Nanobody design against a TcmI family cyclase

The target was a TcmI family type II polyketide cyclase from Actinomycetes.

Target sequence: MHRTLIVAKMAPSETEAVAKIFADSDASDLPHLIGVRRRTLFRFHELYFHLVEADQDITPDLYKARSHPLYAEINTRLAEHIRPYDPAWREPKDAMAQPFYTWENDHA

Starting nanobody, numbered sequentially along the chain rather than by an antibody scheme: QVQLQESGGGLVQAGGSLRLSCAASGNIFSDFVPGWYRQAPGKEREFVAGIPDEGTILADSVKGRFTISRDNAKNTVYLQMNSLKPEDTAVYYCAAGMFFGVLSYWGQGTQVTVSS

Predicted starting complex, target first:
């Protein structure tokens, strides 16, 4: 399971609108095109966390999808509500949290 | 430094037409999906139109009246607004986003006022 954690800013009052936008998009083919198995959205004050779980790193397929109408639609809708945490961010990797410790309860 | 610049706003009578332009510096529109947003006084900003590489996306409130187009050689996006109504009065923002809206560029906005 590959995990991508995306960090941004979102006003607390916008959680319902953002959840609806993702619900509409997740009913489409878009999750299959990117390879998403699970999506979880978290809010902490004005911080927004978007956890994507997939079998593989989604970044290559996400870049290939950049011109796809379904990706463009959700991206355009979300731009009303989501803001970069740092206005200097320019690439997806700037918004991706870096894992620095992982533990699994795994018994061989 | 201004990276998206709107122009073409102004005062127009109801039923009239107006064309907004948004010029990007550099190759912003190669990776970022351009679009138009608007905000009327005392209201939340709302999506108006978007133009990915293929096709267009229009908000229901403007379908049939507005069209969005682009000129990639000039790095410019246009919003043609026809059959304007007083409720279209707002500041119109050009913006370009990617990565589920997390990354974006925003212009400073141009005022559109539609009088009766």
């Amino acid at each position: 399971m590959h995990r991508t954690l995306i960090v941004a800013k979102m006003a607390p009052s916008e959680t319902e609108a953002v959840a609806k936008i993702f619900a509409d998009s997740d009913a489409s083919d878009l999750p299959h095109l990117i390879g998403v198995r699970r999506r979880t959205l978290f809010r902490f004050h004005e911080l927004y966390f978007h956890l994507v779980e997939a079998d593989q790193d989604i970044t290559p397929d996400l870049y290939k999808a950049r011109s796809h109408p379904l990706y463009a639609e959700i991206n355009t809708r979300l731009a009303e509500h989501i803001r970069p945490y740092d206005p200097a961010w320019r690439e997806p990797k700037d918004a991706m949290a870096q894992p620095f410790y992982t533990w699994e309860n795994d018994h061989a | 430094q201004v990276q998206l610049q709107e122009s073409g706003g102004g005062l127009v009578q109801a039923g009239g037409s107006l064309r907004l332009s948004c010029a990007a510096s550099g190759n912003i529109f190669s990776d970022f999906v351009p679009g138009w947003y608007r905000q009327a006084p005392g209201k939340e900003r709302e999506f108006v139109a978007g133009i990915p590489d293929e096709g267009t996306i229009l908000a229901d409130s403007v379908k049939g009246r507005f069209t969005i187009s682009r000129d990639n050689a000039k790095n410019t996006v246009y919003l043609q607004m026809n059959s304007l109504k007083p409720e279209d009065t707002a500041v119109y923002y050009c913006a370009a986003g990617m990565f589920f809206g997390v990354l974006s560029y925003w212009g400073q906005g141009t005022q559109v006022t539609v009088s009766s």

All structures and binding effects described here were computed, and none was measured.

The first design made the swap Phe100Val in the nanobody's CDR3 loop. Phe100 lay against the target's Phe22, His50, Leu62, Tyr71, Ile74 and Leu78, with a backbone hydrogen bond to Asn75. The design ranked worse than the starting sequence, which stayed the reference, the best design so far. No reliable pose emerged, but valine was probably too small to fill this largely hydrophobic pocket.

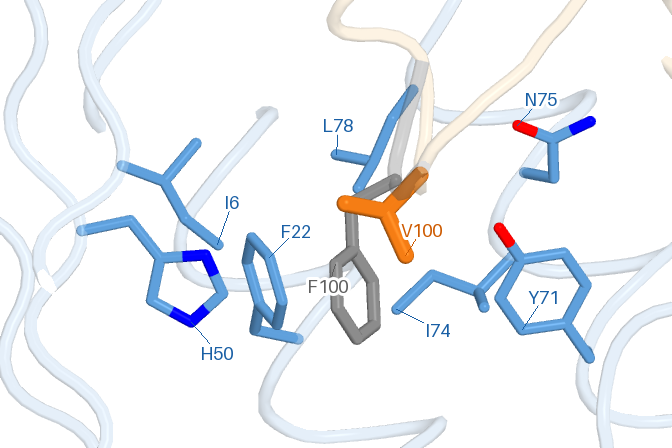
Phe100Val near the target's Phe22, His50, Tyr71 and Leu78, with the old side chain gray, the new one orange and target residues blue. Throughout, dashed lines are the polar contacts of just the one model drawn; the text counts only contacts that most of the models share.

Phe99Gly removed the neighboring ring, which touched the target's Ile6, Leu62, Pro92, Ala95 and Met96 while its backbone hydrogen-bonded to Tyr71 and Asn75. This design was expected to be a much weaker binder. Its placement on the target was uncertain too. Glycine presumably left a cavity and made the loop more flexible.

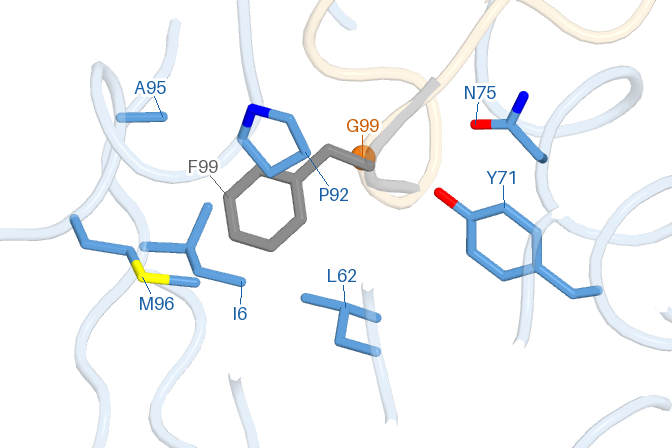
Phe99Gly with the target's Ile6, Leu62, Pro92, Ala95 and Met96.

Gly101Ala added a methyl group to a CDR3 residue whose only contact was a backbone hydrogen bond to the target's Asn75. The predicted effect was positive, and the design became the reference. Ala101 kept the bond and reached the target's Leu78 and Ala79. Elsewhere, framework Tyr37 also met Ala79, and framework Glu44 came near the target's like-charged Glu14. The methyl probably filled a small hydrophobic gap, and alanine may also have steadied the loop.

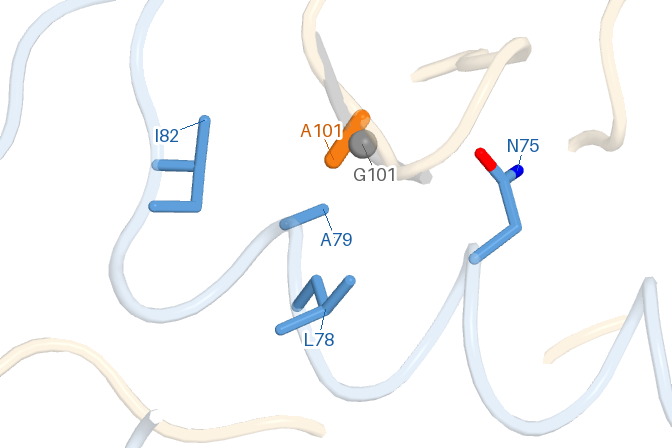
Gly101Ala with the target's Asn75, Leu78, Ala79 and Ile82.

On that background, Gly97Ile replaced another CDR3 glycine that hydrogen-bonded to the target's Asn75 through its backbone. The result was a better predicted binder and became the reference, carrying both swaps forward. Ile97 lost the hydrogen bond but rested against Asn75 and Ala79. Covering more of this target helix apparently outweighed the lost bond.

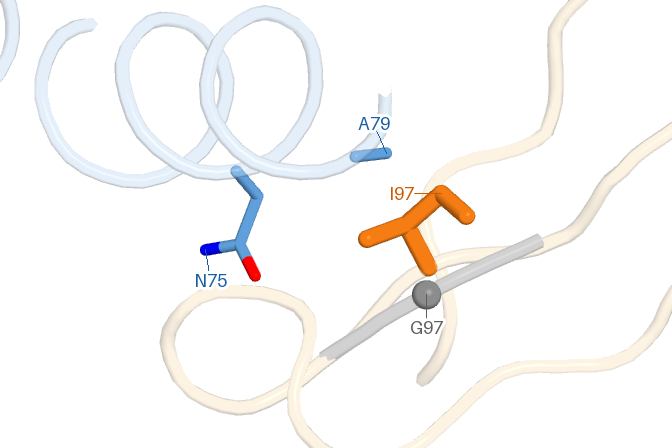
Gly97Ile with the target's Asn75 and Ala79.

Phe99Leu put an aliphatic side chain in place of the ring lying among the target's Ile6, Leu62, Pro92, Ala95 and Met96. It ranked worse than the reference. Leu99 kept both backbone hydrogen bonds and most of the packing, but no longer reached Ala95. Hydrophobicity alone seemed insufficient, since the larger, flat ring filled the space more completely.

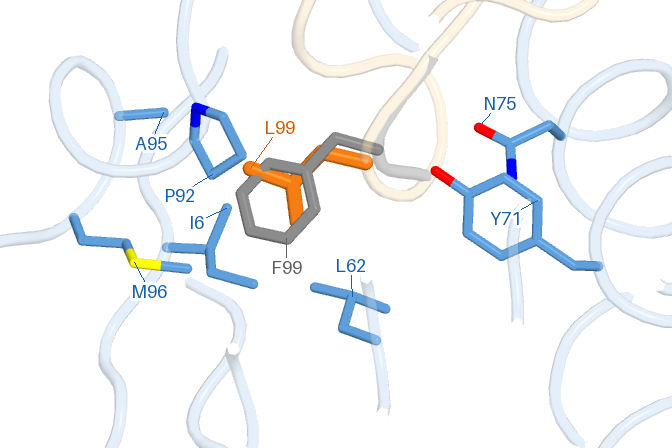
Phe99Leu with the target's Ile6, Leu62, Pro92, Ala95 and Met96.

In CDR2, Ile57Val shortened a side chain that touched the target's Ala72 and Glu73. The design was expected to be a weaker binder. Val57 made no consistent contact with the target, although the nanobody's Val33 gained one with Tyr71. Isoleucine's extra carbon probably supplied the reach needed to meet the helix.

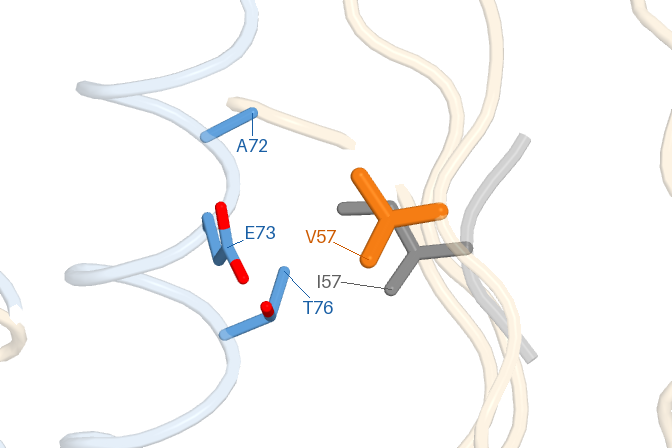
Ile57Val with the target's Ala72, Glu73 and Thr76.

Also in CDR2, Pro52Leu replaced a proline resting on the target's Ala72. Here the predicted effect was negative. Leu52 kept that contact and added the target's Pro69, so the contacts did not explain the result. One possibility was that proline's rigid ring helped hold the loop in shape.

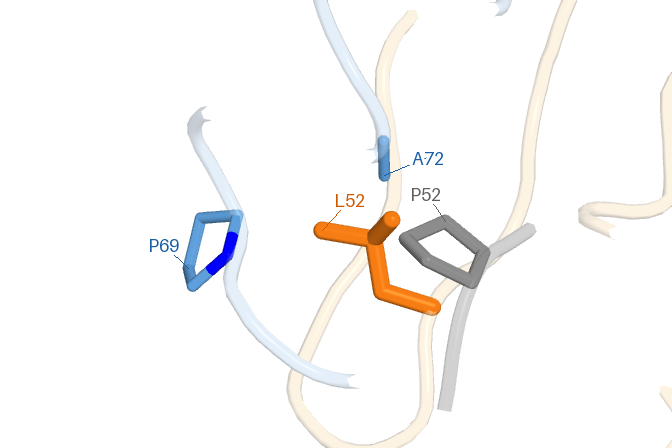
Pro52Leu with the target's Pro69 and Ala72.

Met98Val changed a CDR3 residue that lay against the target's Pro92, and gave a poorer predicted binder. Val98 touched the target's Tyr71 instead. The long, flexible methionine could apparently reach a surface that a short, branched side chain could not, and the new contact did not make up for it.

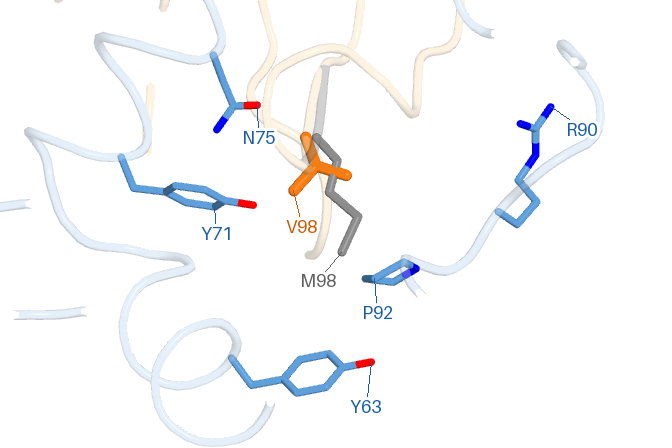
Met98Val with the target's Tyr71, Asn75 and Pro92.

Leu58Phe enlarged a CDR2 residue that had no lasting contact with the target. The design ranked about the same, and the reference was kept. Phe58 only grazed the target's Arg77, which suggested that this position lay too far out for added bulk to matter.

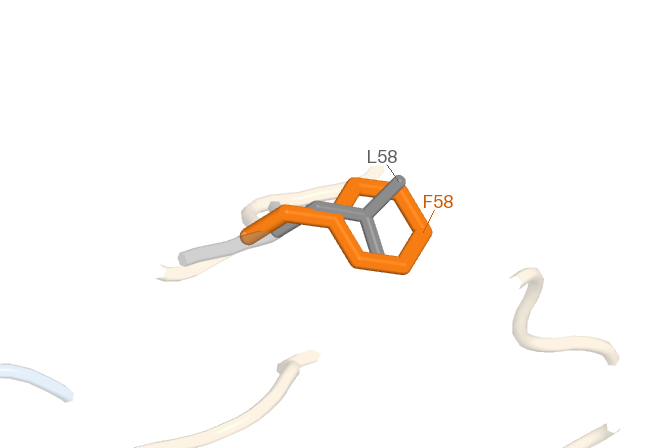
Leu58Phe, with no target residue close enough to be drawn.

Ser104Leu altered a CDR3 serine that just brushed the target's Pro84, Pro87 and Arg90. The predicted effect was neutral, so the swap was not carried forward. Leu104 settled against the target's Ala79 and Pro84, while the nanobody's Val33 gained Tyr71 and its Ile97 gained Thr76. However, the nanobody's Tyr105 gave up its packing and hydrogen bond with Arg90, bonding to the backbone of Trp89 instead. The gains and losses may have cancelled.

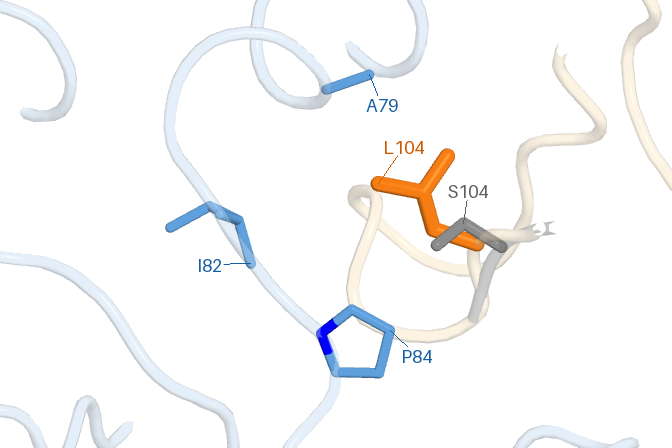
Ser104Leu with the target's Ala79, Ile82 and Pro84.

Tyr105Asp placed a negative charge at the end of CDR3, where tyrosine both lay against the target's Arg90 and hydrogen-bonded to it. This was a much poorer predicted binder. Asp105 formed no salt bridge with the arginine, nor any other steady contact. Further along the loop, Phe99 lost the target's Ala95 and Phe100 lost Phe22 and Ile74, though Phe100 gained Ile6 and Met98 gained Glu91. Aspartate was probably too short to use its complementary charge, and the loop appeared to sit differently without the tyrosine.

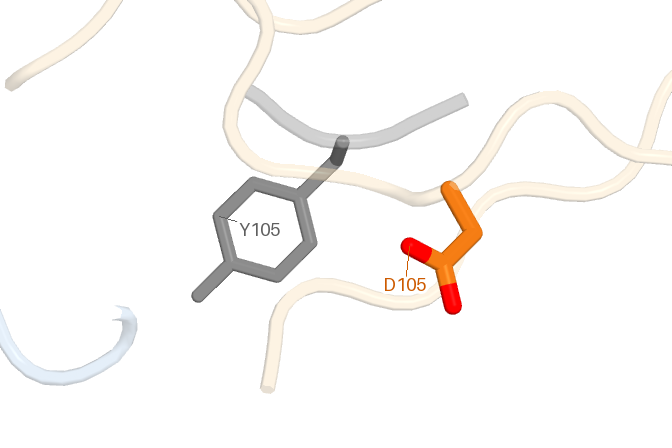
Tyr105Asp, with the old binder laid onto the new pose and no target residue close enough to be drawn.

Tyr105Gly removed the same Arg90-contacting side chain without introducing a charge. It ranked far worse than the reference. Gly105 had no stable contact, and although the nanobody's Val102 gained the target's Trp89, the framework loosened: Tyr37 lost its hydrogen bond to Thr76 and its contact with Ala79, and Phe47 lost its backbone bond to Glu80. Together, the two swaps at this position suggested that the tyrosine helped set the pose of the whole nanobody.

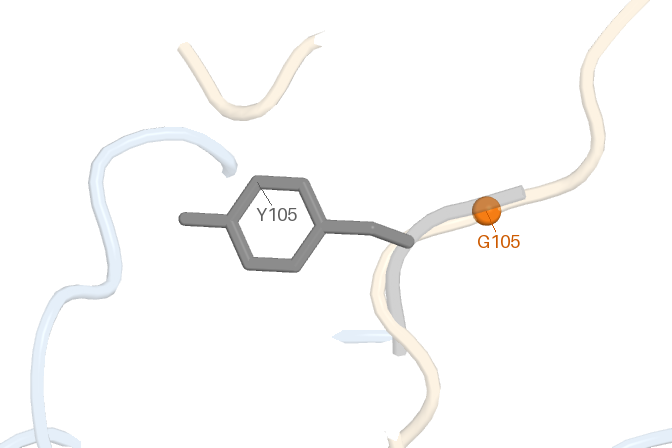
Tyr105Gly, with the old binder laid onto the new pose and no target residue near enough to show.

Phe99His brought a smaller, polar ring to the site where phenylalanine touched the target's Ile6, Leu62, Pro92, Ala95 and Met96. The predicted effect was strongly negative. His99 kept the backbone bonds and added a hydrogen bond to the backbone of Pro92, but packed only against Ile6 and Pro92. The new bond probably could not repay the lost packing and the cost of burying polar atoms.

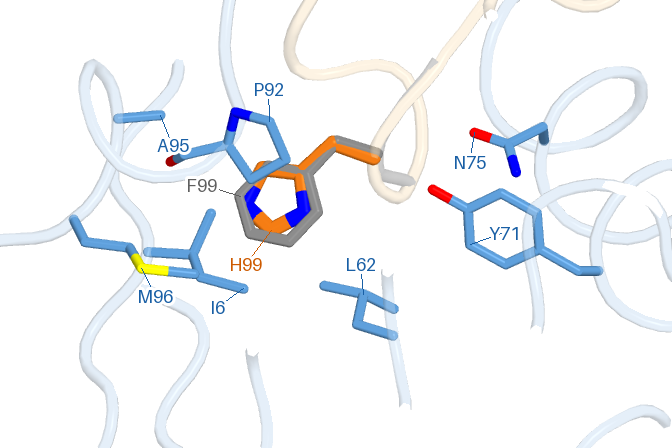
Phe99His with the target's Ile6, Leu62, Pro92, Ala95 and Met96.

Phe99Ile offered that same hydrophobic pocket a side chain branched close to the backbone. The design was expected to be a much weaker binder. The backbone bonds survived and the nanobody's Val33 picked up Tyr71, but Ile99 touched only Leu62 and Pro92. Leucine, with the same atoms, had kept more of the pocket at a smaller predicted cost, so shape and reach seemed to matter as well as size.

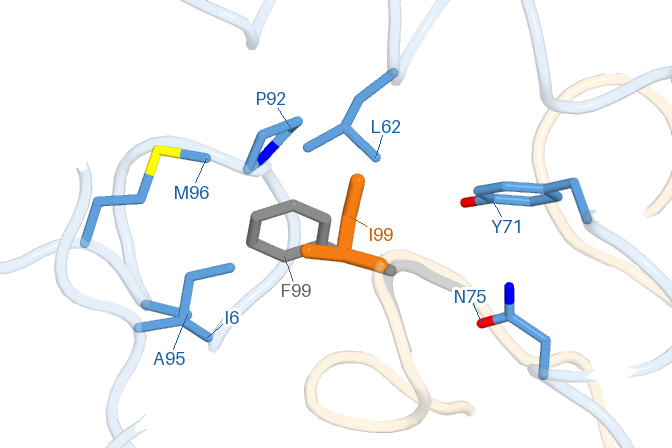
Phe99Ile with the target's Ile6, Leu62, Pro92, Ala95 and Met96.

Leu103Phe enlarged a CDR3 residue lying along the target loop of Trp89, Arg90, Glu91 and Pro92. It ranked worse. Phe103 lost Arg90 and reached Asp94 and Ala95, while the nanobody's Phe99 lost Ala95 and its Val33 gained Tyr71. The new ring may have competed with Phe99 for space.

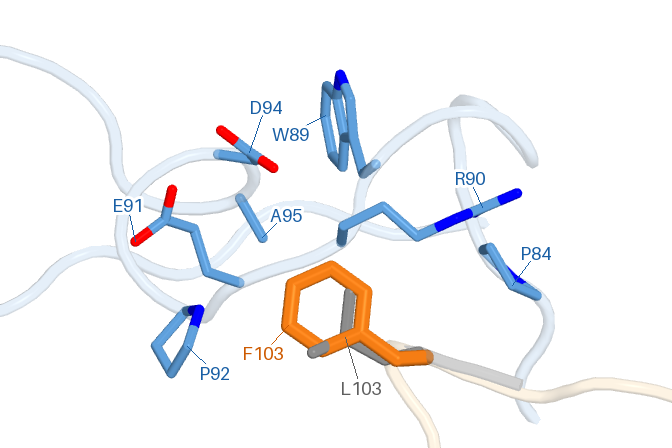
Leu103Phe with the target's Trp89, Arg90, Glu91, Pro92, Asp94 and Ala95.

Ser104Asn put a larger polar group where serine made glancing contact with the target's Pro84, Pro87 and Arg90. The outcome was a poorer predicted binder. Asn104 leaned on Pro84 without forming a hydrogen bond to the target. Since leucine had been tolerated, the likely problem was an amide without a partner beside a nonpolar surface, rather than bulk.

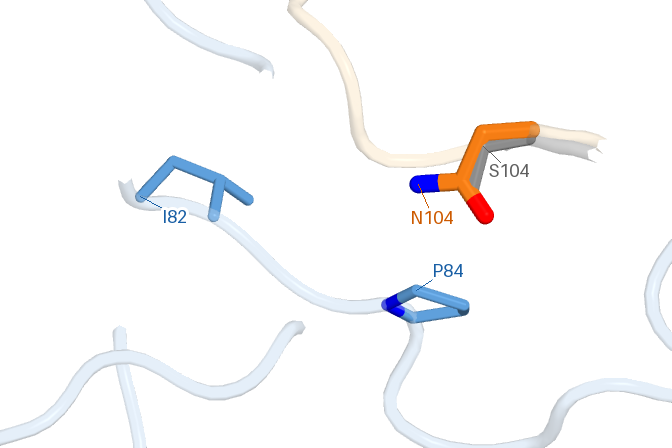
Ser104Asn with the target's Ile82 and Pro84.

Val102Ile lengthened a CDR3 side chain that sat on Ile6 and Ala8 of a target strand. The predicted effect was negative. Ile102 kept Ile6 but traded Ala8 for Ala95, and the nanobody's Phe99 lost its own contact with Ala95. As with Leu103Phe, extra bulk seemed to crowd a well-placed neighbor.

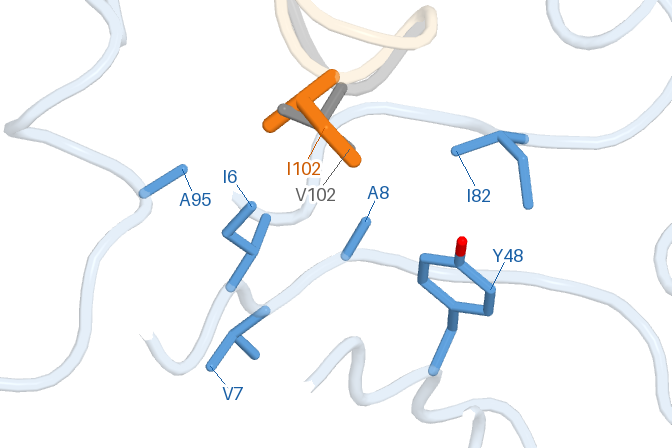
Val102Ile with the target's Ile6, Ala8, Ile82 and Ala95.

The best design overall was Gly97Ile/Gly101Ala. It ranked far better than the starting nanobody, and its interface was predicted with confidence.

Final sequence: QVQLQESGGGLVQAGGSLRLSCAASGNIFSDFVPGWYRQAPGKEREFVAGIPDEGTILADSVKGRFTISRDNAKNTVYLQMNSLKPEDTAVYYCAAIMFFAVLSYWGQGTQVTVSS

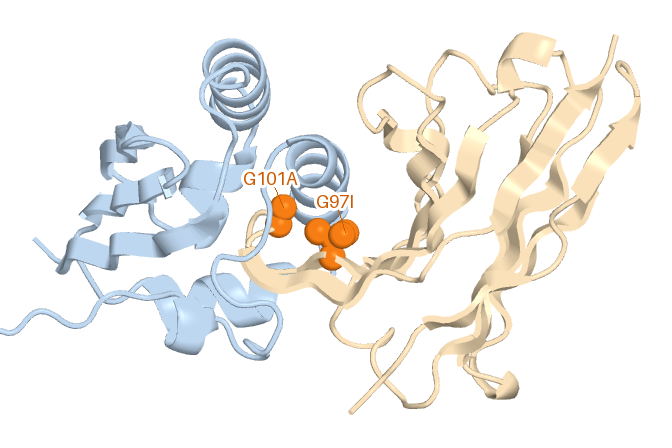
The whole final complex, with the target pale blue, the binder pale orange and the side chains that differ from the start as orange spheres.

The predictions favored a binder that filled the target's hydrophobic pocket with CDR3. Phe99 and Phe100 carried this core as large, nonpolar rings, while the backbone of residues 99 to 101 hydrogen-bonded to the target's Asn75. Beside them, alanine at 101 and isoleucine at 97 were preferred to glycine against the helix bearing Asn75 and Ala79. Position 98 favored a long side chain that reached the target's Pro92, positions 102 and 103 favored the moderate size of valine and leucine, and position 105 favored tyrosine against the target's Arg90.

Outside CDR3, the predictions favored keeping Pro52 and Ile57 on the target's Ala72. The nanobody's Asp31 formed a salt bridge with Arg66, and framework Tyr37, Arg45 and Phe47 held the target helix from Thr76 to Glu80, though none of these was varied. Larger hydrophobic residues at 58 and 104 brought no predicted gain. The changes to avoid were shrinking the aromatic anchors, placing polar groups against nonpolar surfaces, and adding bulk that crowded Phe99.